# Editing a nanobody against UPF0434 protein EVA88_01290

The target was the bacterial UPF0434 protein EVA88_01290.

Target sequence: MNDATEQDKPIHAPSATPASASAVEPSMLELLVCPLTKTTLYFDRDAQELVSEQAGLAFPIRQGIPILLVEEARRV

Starting nanobody, numbered sequentially along the chain: QVQLVESGGGLVQAGGSLRLSCTASGYTYPVFNEAWYRQAPGKERELVAAIRSGGSTTYADSVKGRFTISRDNTKNTVSLQMDSLKPEDTAVYYCNAIELNRAERTIDRFWGQGTQVTVSS

A model of the two together, with the target as the first chain:
Amino acid sequence: MNDATEQDKPIHAPSATPASASAVEPSMLELLVCPLTKTTLYFDRDAQELVSEQAGLAFPIRQGIPILLVEEARRV
Amino acid sequence: QVQLVESGGGLVQAGGSLRLSCTASGYTYPVFNEAWYRQAPGKERELVAAIRSGGSTTYADSVKGRFTISRDNTKNTVSLQMDSLKPEDTAVYYCNAIELNRAERTIDRFWGQGTQVTVSS
């Protein structure tokens, strides 16, 4: 029972749910392209990378910042 | 669900050969690439070879000329032919696959359980 008394609580704000901080926003992806091929990039959440399908490269994301430099990319 | 099952590992003497196979099932999105990685004791997992859906291949420098990756689309099998094996090739070998979700601009990465390759001198 006692879960329901105080700690079930409170929906205080009518606010929207905050966006997940762990994902690159989809609108940002539309602005980013592979520096070699100028094609779209695919987000790999587990590796924290942006993958260029055409180039076969994965660009790192460090501290939420995409590093779109070929010399920093790894082959995929 | 995606499942990757490796086979073909074992013990072989230096200079010998092994063929690893990885059979995949359960893909729901287009496959971007499939690859073999390996991890030796005390070392990080490293890429050995990859094959993209269009057929182009990539190899680690340490295995070029000795290892060949290939894909059989009718059996959903990716193979790694390993020739001229050396003791430093001793590792657990993992199959890896990447699916592309074009609508979400995301990928999903999958791993097999691994197969041990041991090369004795």

All structures and outcomes here were computed, with each edit's effect inferred from the predicted interface rather than measured.

## Threonine 106 to isoleucine

The first design changed threonine 106 to isoleucine in the nanobody's CDR3 loop, where Thr106 grazed the target's Tyr42 and Phe43. Predicted affinity fell sharply, and the nanobody could not be placed reliably. Such slight original contacts did not explain the loss, and the starting sequence remained the template.

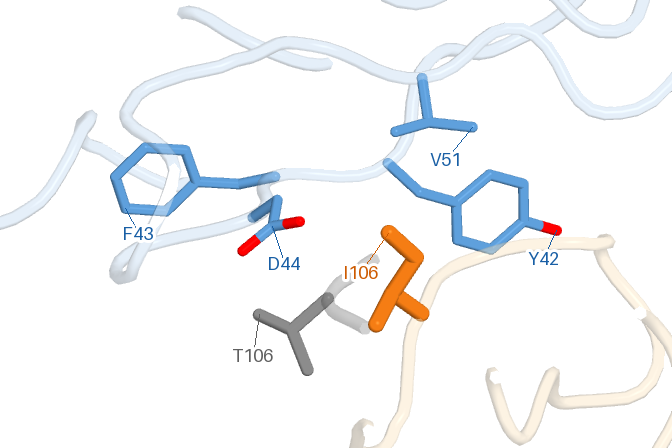
Threonine 106 to isoleucine, overlaid on the template's pose, with the old side chain gray, the new one orange and target Tyr42, Phe43, Asp44 and Val51 blue. Here and below, any dashes link polar atoms that lie close in one sampled model; the text follows the consensus of the predictions, so the two can differ.

## Threonine 106 to methionine

The same lightly engaged position was next changed from threonine 106 to methionine. Predicted affinity was essentially unchanged. Met106 rested against the target's Phe43, but that closer contact apparently added little, and the edit was not kept.

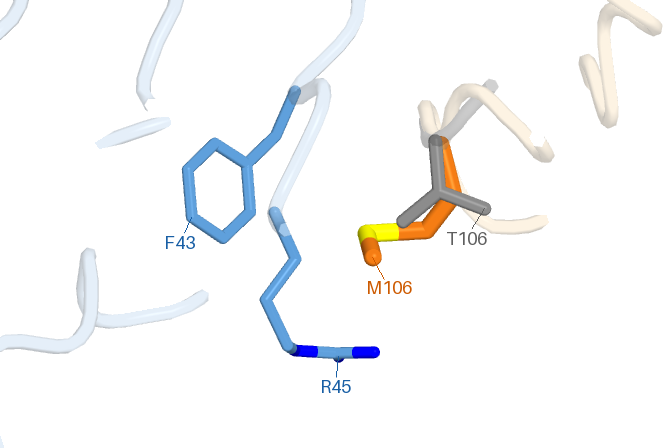
Threonine 106 to methionine, with target Phe43 and Arg45.

## Arginine 109 to lysine

In CDR3, Arg109 formed a salt bridge with the target's Asp44 but also lay near the target's like-charged Arg74. Changing arginine 109 to lysine increased predicted affinity. Lys109 kept the bridge without the close approach to Arg74, so reduced repulsion was a plausible reason. Although the nanobody's Arg102 lost its salt bridge to the target's Glu53, this design became the template.

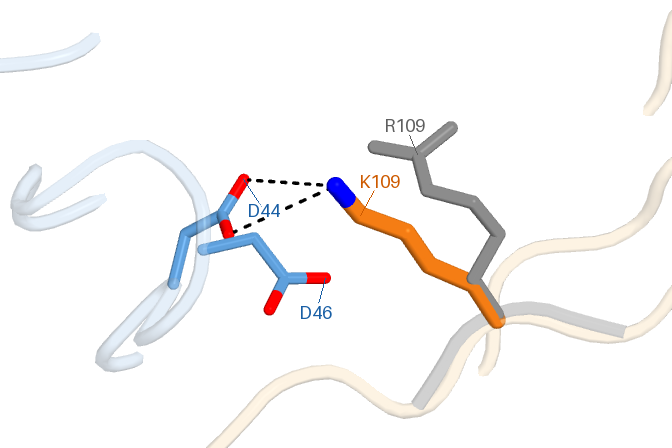
Arginine 109 to lysine, with target Asp44 and Asp46.

## Asparagine 101 to aspartate

Asn101, in CDR3, only brushed the target's Tyr42. With asparagine 101 to aspartate, predicted affinity decreased. Asp101 made the same marginal contact, while the nanobody's Lys109 again sat near the target's Arg74. That repulsion may have contributed, and the template stood.

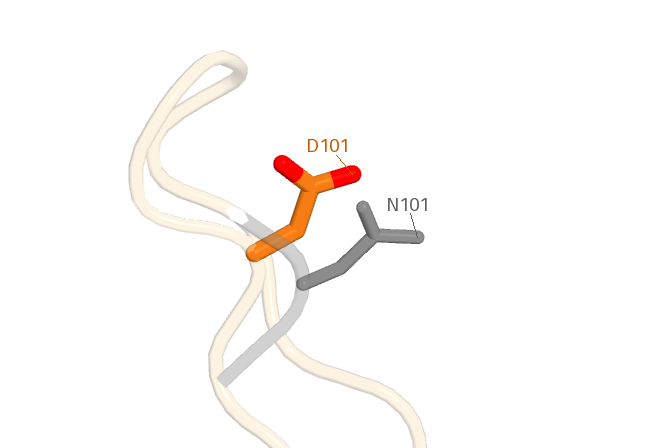
Asparagine 101 to aspartate, with no target residue near enough to draw.

## Leucine 100 to tyrosine, arginine 102 to leucine, arginine 105 to tryptophan

This design combined leucine 100 to tyrosine, arginine 102 to leucine and arginine 105 to tryptophan, all in CDR3. Leu100 lay against the target's Tyr42 and Glu53, and Arg102 against Tyr42. Arg105 leaned on the target's Leu29 and Glu30 and shared a backbone hydrogen bond with its Phe43.

Predicted affinity fell steeply, and no dependable pose emerged. The aromatic rings may have been too bulky, but no single edit could be blamed, and all were dropped.

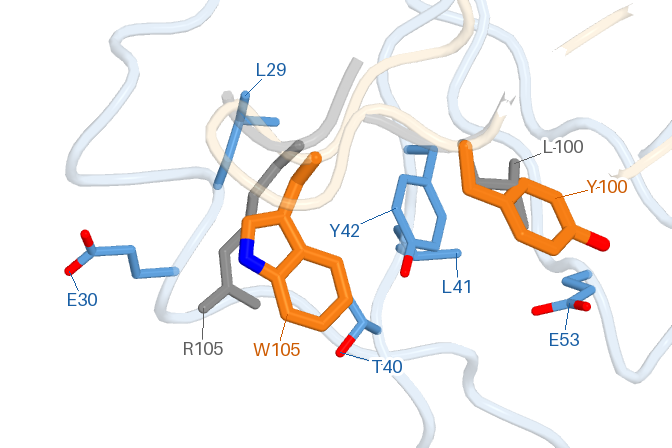
Arginine 105 to tryptophan and leucine 100 to tyrosine, overlaid on the template's pose, with target Leu29, Glu30, Thr40, Leu41, Tyr42 and Glu53.

## Threonine 106 to arginine

In the current template, Thr106 rested on the target's Phe43. Changing threonine 106 to arginine left predicted affinity about level. Arg106 kept that contact, and the nanobody's Arg102 regained its bridge to the target's Glu53 without evident benefit. Like methionine, this long, flexible residue was tolerated but not adopted.

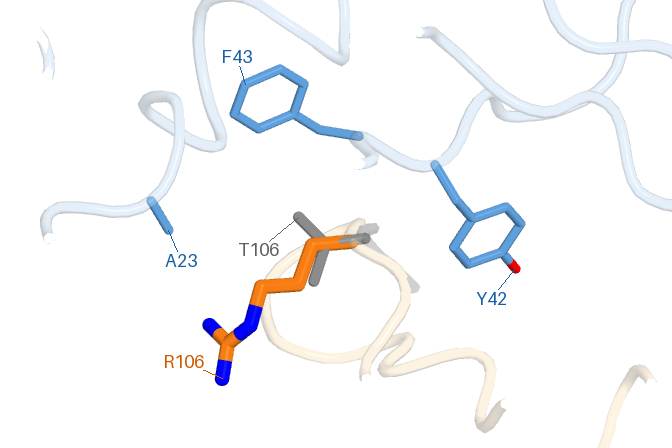
Threonine 106 to arginine, with target Ala23, Tyr42 and Phe43.

## Glutamate 104 to tryptophan

Glutamate 104 to tryptophan replaced a CDR3 residue that just reached the target's Leu29. Predicted affinity decreased, and the pose became uncertain. A large hydrophobic ring may have been ill suited to this peripheral spot, though no contacts were available to confirm it. Glu104 stayed.

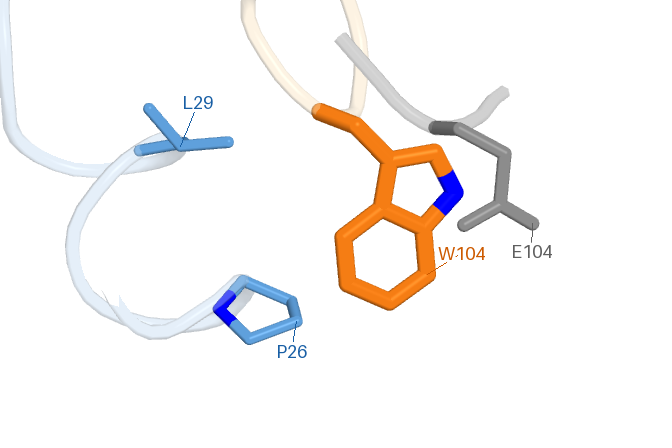
Glutamate 104 to tryptophan, overlaid on the template's pose, with target Pro26 and Leu29.

## Leucine 100 to isoleucine, arginine 102 to isoleucine, arginine 105 to lysine

Next came leucine 100 to isoleucine, arginine 102 to isoleucine and arginine 105 to lysine. The original residues covered the target's Tyr42 and Glu53 (from Leu100), Tyr42 again (from Arg102), and Leu29, Glu30 and the Phe43 backbone (from Arg105).

Predicted affinity fell. Ile100 kept leucine's partners, but Ile102 hardly reached Tyr42, and Lys105 lost Leu29 while retaining Glu30 and the backbone bond. Thinner packing may have been the cost, though the edits could not be separated here. The template was unchanged.

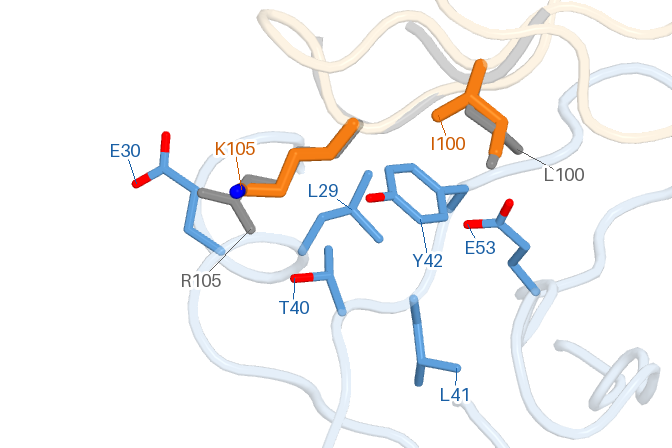
Arginine 105 to lysine and leucine 100 to isoleucine, with target Leu29, Glu30, Thr40, Leu41, Tyr42 and Glu53.

## Arginine 105 to lysine

Arginine 105 to lysine was then made alone, replacing the side chain that lay on the target's Leu29 and Glu30. Predicted affinity held steady. Lys105 moved to the target's Thr40 and preserved the backbone bond with Phe43. The edit was not kept, but it suggested that the preceding loss involved the isoleucines.

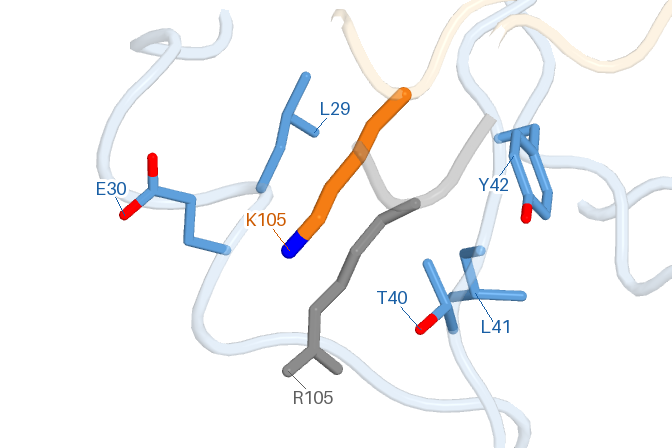
Arginine 105 to lysine, with target Leu29, Glu30, Thr40, Leu41 and Tyr42.

## Arginine 105 to proline

Arginine 105 to proline removed the charge beside the target's Leu29 and Glu30 and constrained the backbone that bonded to Phe43. There was no appreciable change in predicted affinity. Pro105 nestled against the target's Leu29, Thr40 and Tyr42, and the backbone bond survived, presumably through its carbonyl, since proline has no amide hydrogen. The main chain therefore seemed to matter more than the charge. Arg105 remained in the template.

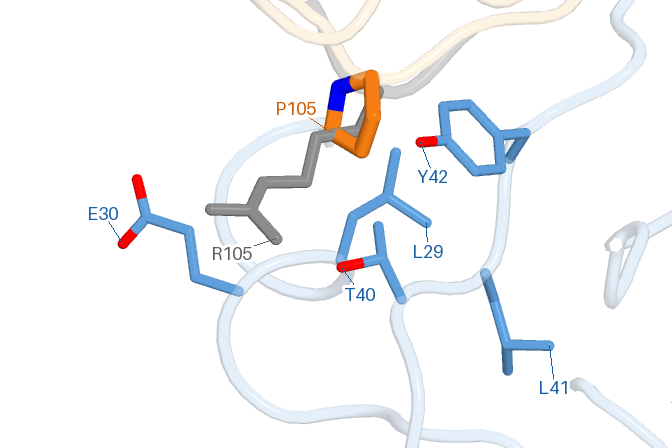
Arginine 105 to proline, with target Leu29, Glu30, Thr40, Leu41 and Tyr42.

## Leucine 100 to arginine

Leucine 100 to arginine put a positive charge where leucine had met the target's Tyr42 and Glu53. Predicted affinity decreased, and the complex had no trustworthy arrangement. Despite the nearby acid, this position probably depended on leucine's particular hydrophobic shape, so Leu100 was retained.

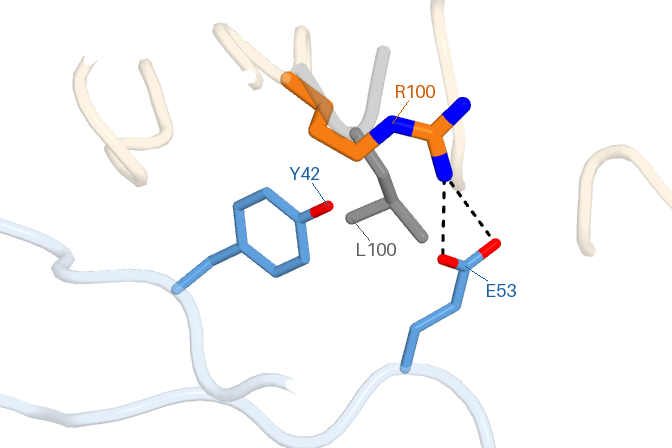
Leucine 100 to arginine, with target Tyr42 and Glu53.

## Arginine 102 to glutamate

Arg102 lay on the target's Tyr42 and, in this template, had no bridge to Glu53. On changing arginine 102 to glutamate, predicted affinity rose. Glu102 kept the Tyr42 contact, and Arg52 in the nanobody's CDR2 gained a hydrogen bond to the backbone of the target's Val76. The benefit may thus have been indirect, as the local contacts did not explain it. This design became the template, carrying Glu102 and Lys109.

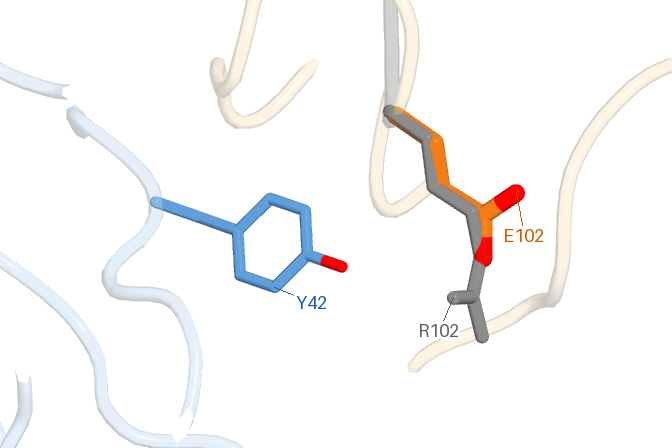
Arginine 102 to glutamate, with target Tyr42.

## Asparagine 101 to aspartate, alongside Glu102

Asparagine 101 to aspartate was repeated in the new template, where Asn101 still skimmed the target's Tyr42. Predicted affinity fell markedly. Asp101 remained marginal, but the pose shifted: the nanobody's Arg52 lost its bond to the target's Val76, and its Ile107 lost packing against Tyr42 and Phe43. The added charge may have unsettled this loop conformation, and the edit was set aside.

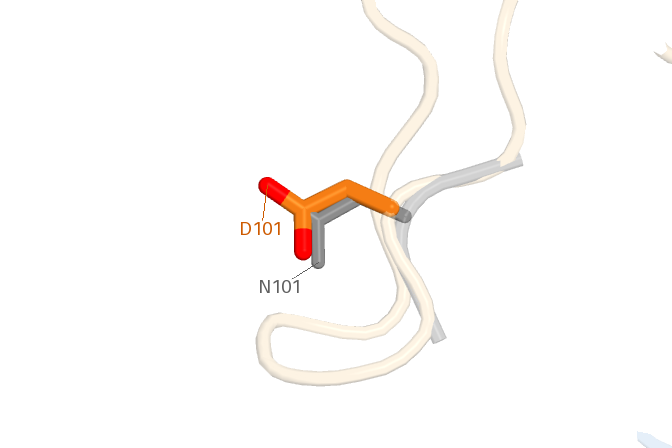
Asparagine 101 to aspartate, with no target residue within drawing range.

## Isoleucine 107 to phenylalanine

Ile107, in CDR3, sat against the target's Tyr42, Phe43, Asp44 and Val51 and shared a backbone hydrogen bond with Phe43. Changing isoleucine 107 to phenylalanine brought a decrease in predicted affinity. Phe107 retained the bond and the other contacts but no longer packed against Phe43. A rigid, flat ring probably fitted less well than an aliphatic chain, and it was not kept.

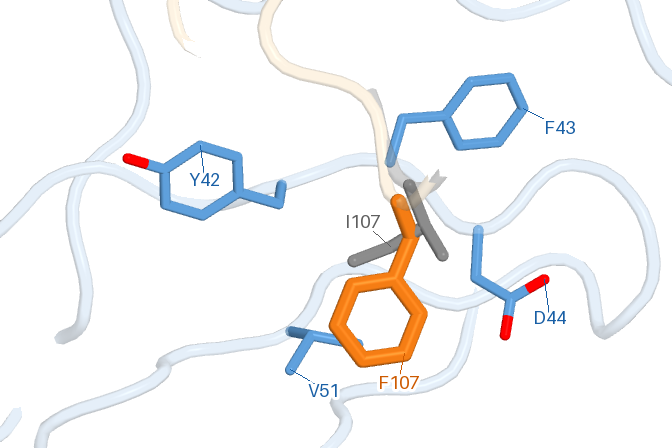
Isoleucine 107 to phenylalanine, with target Tyr42, Phe43, Asp44 and Val51.

## Glutamate 104 to isoleucine, arginine 105 to tyrosine, isoleucine 107 to valine

This design joined glutamate 104 to isoleucine, arginine 105 to tyrosine and isoleucine 107 to valine. On the target, Glu104 grazed Leu29, Arg105 covered Leu29, Glu30 and Thr40, and Ile107 spanned Tyr42 to Asp44 and Val51.

Predicted affinity fell. Ile104 and Tyr105 kept their predecessors' contacts, and the backbone bonds held. However, the shorter Val107 lost packing against Tyr42 and Phe43, and the nanobody's Lys109 lost a salt bridge it had been making to the target's Asp46. Either loss could have mattered, and none of the edits was carried forward.

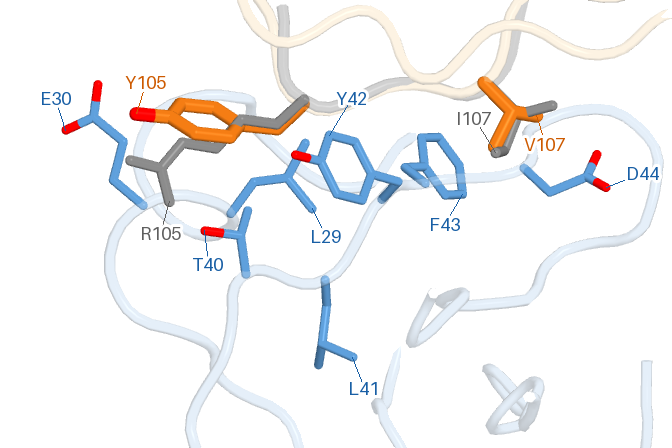
Arginine 105 to tyrosine and isoleucine 107 to valine, with target Leu29, Glu30, Thr40, Leu41, Tyr42, Phe43 and Asp44.

## Asparagine 101 to aspartate, alanine 103 to proline, isoleucine 107 to leucine

Here asparagine 101 to aspartate accompanied alanine 103 to proline and isoleucine 107 to leucine. Asn101 brushed the target's Tyr42, Ala103 had no consistent partner, and Ile107 met Tyr42, Phe43, Asp44 and Val51.

Predicted affinity increased, and this design became the template. Asp101 stayed marginal and Pro103 made no lasting contact. Leu107 kept Tyr42, Asp44, Val51 and the backbone bond, but gave up packing against Phe43, as phenylalanine had, so that contact was apparently dispensable. Proline may have stiffened the loop, or leucine may have fitted better. Neither was tested alone, and the contacts did not explain why Asp101 was now accommodated.

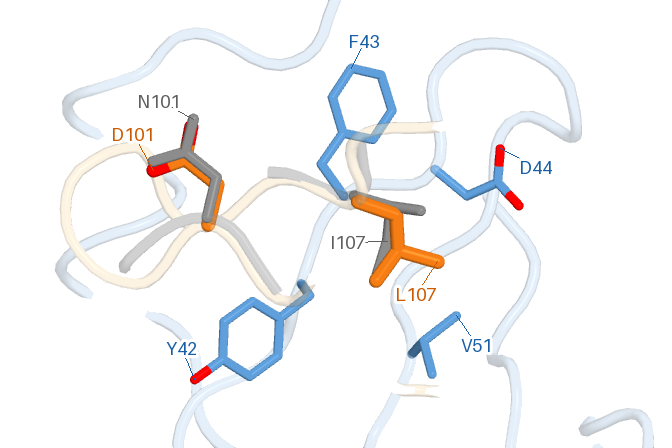
Isoleucine 107 to leucine and asparagine 101 to aspartate, with target Tyr42, Phe43, Asp44 and Val51.

## What the predictions favored

That last design was the best overall, carrying Asp101, Glu102, Pro103, Leu107 and Lys109. Its predicted affinity was far above that of the start, although the modelled interface was only moderately confident.

Final nanobody: QVQLVESGGGLVQAGGSLRLSCTASGYTYPVFNEAWYRQAPGKERELVAAIRSGGSTTYADSVKGRFTISRDNTKNTVSLQMDSLKPEDTAVYYCNAIELDEPERTLDKFWGQGTQVTVSS

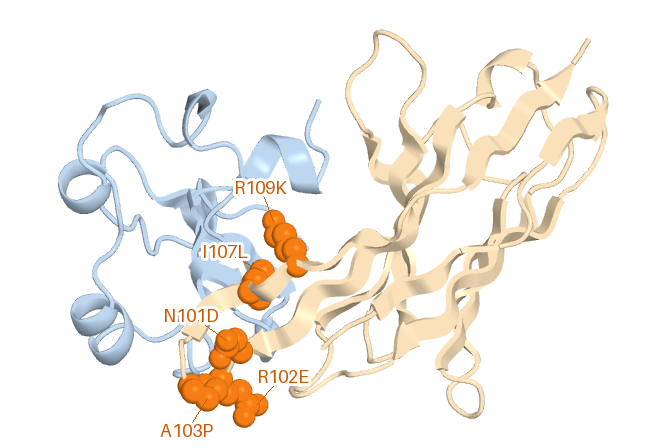
The final complex, with the target pale blue, the nanobody pale orange and the side chains that differ from the start as orange spheres.

The predictions favored a CDR3 whose backbone, at positions 105 and 107, hydrogen-bonded to the target's Phe43. Around the target's Tyr42, they favored leucine at 100, glutamate at 102 and a medium-sized aliphatic residue at 107 that also reached Val51. Lysine suited 109, bridging the target's Asp44 and Asp46. Position 105 accepted arginine, lysine or proline.

Outside CDR3, the nanobody's Phe32 lay against the target's Val51, Glu53 and Val76, while its Arg52 formed a salt bridge with Glu53 and hydrogen-bonded to the backbones of Glu53 and Val76. Neither position was varied.

The predictions disfavored arginine at 100, tryptophan at 104, isoleucine at 106, phenylalanine at 107 and aspartate at 101 as a lone edit. Predicted affinity fell in every design that introduced an aromatic residue into CDR3, and added bulk never brought a gain.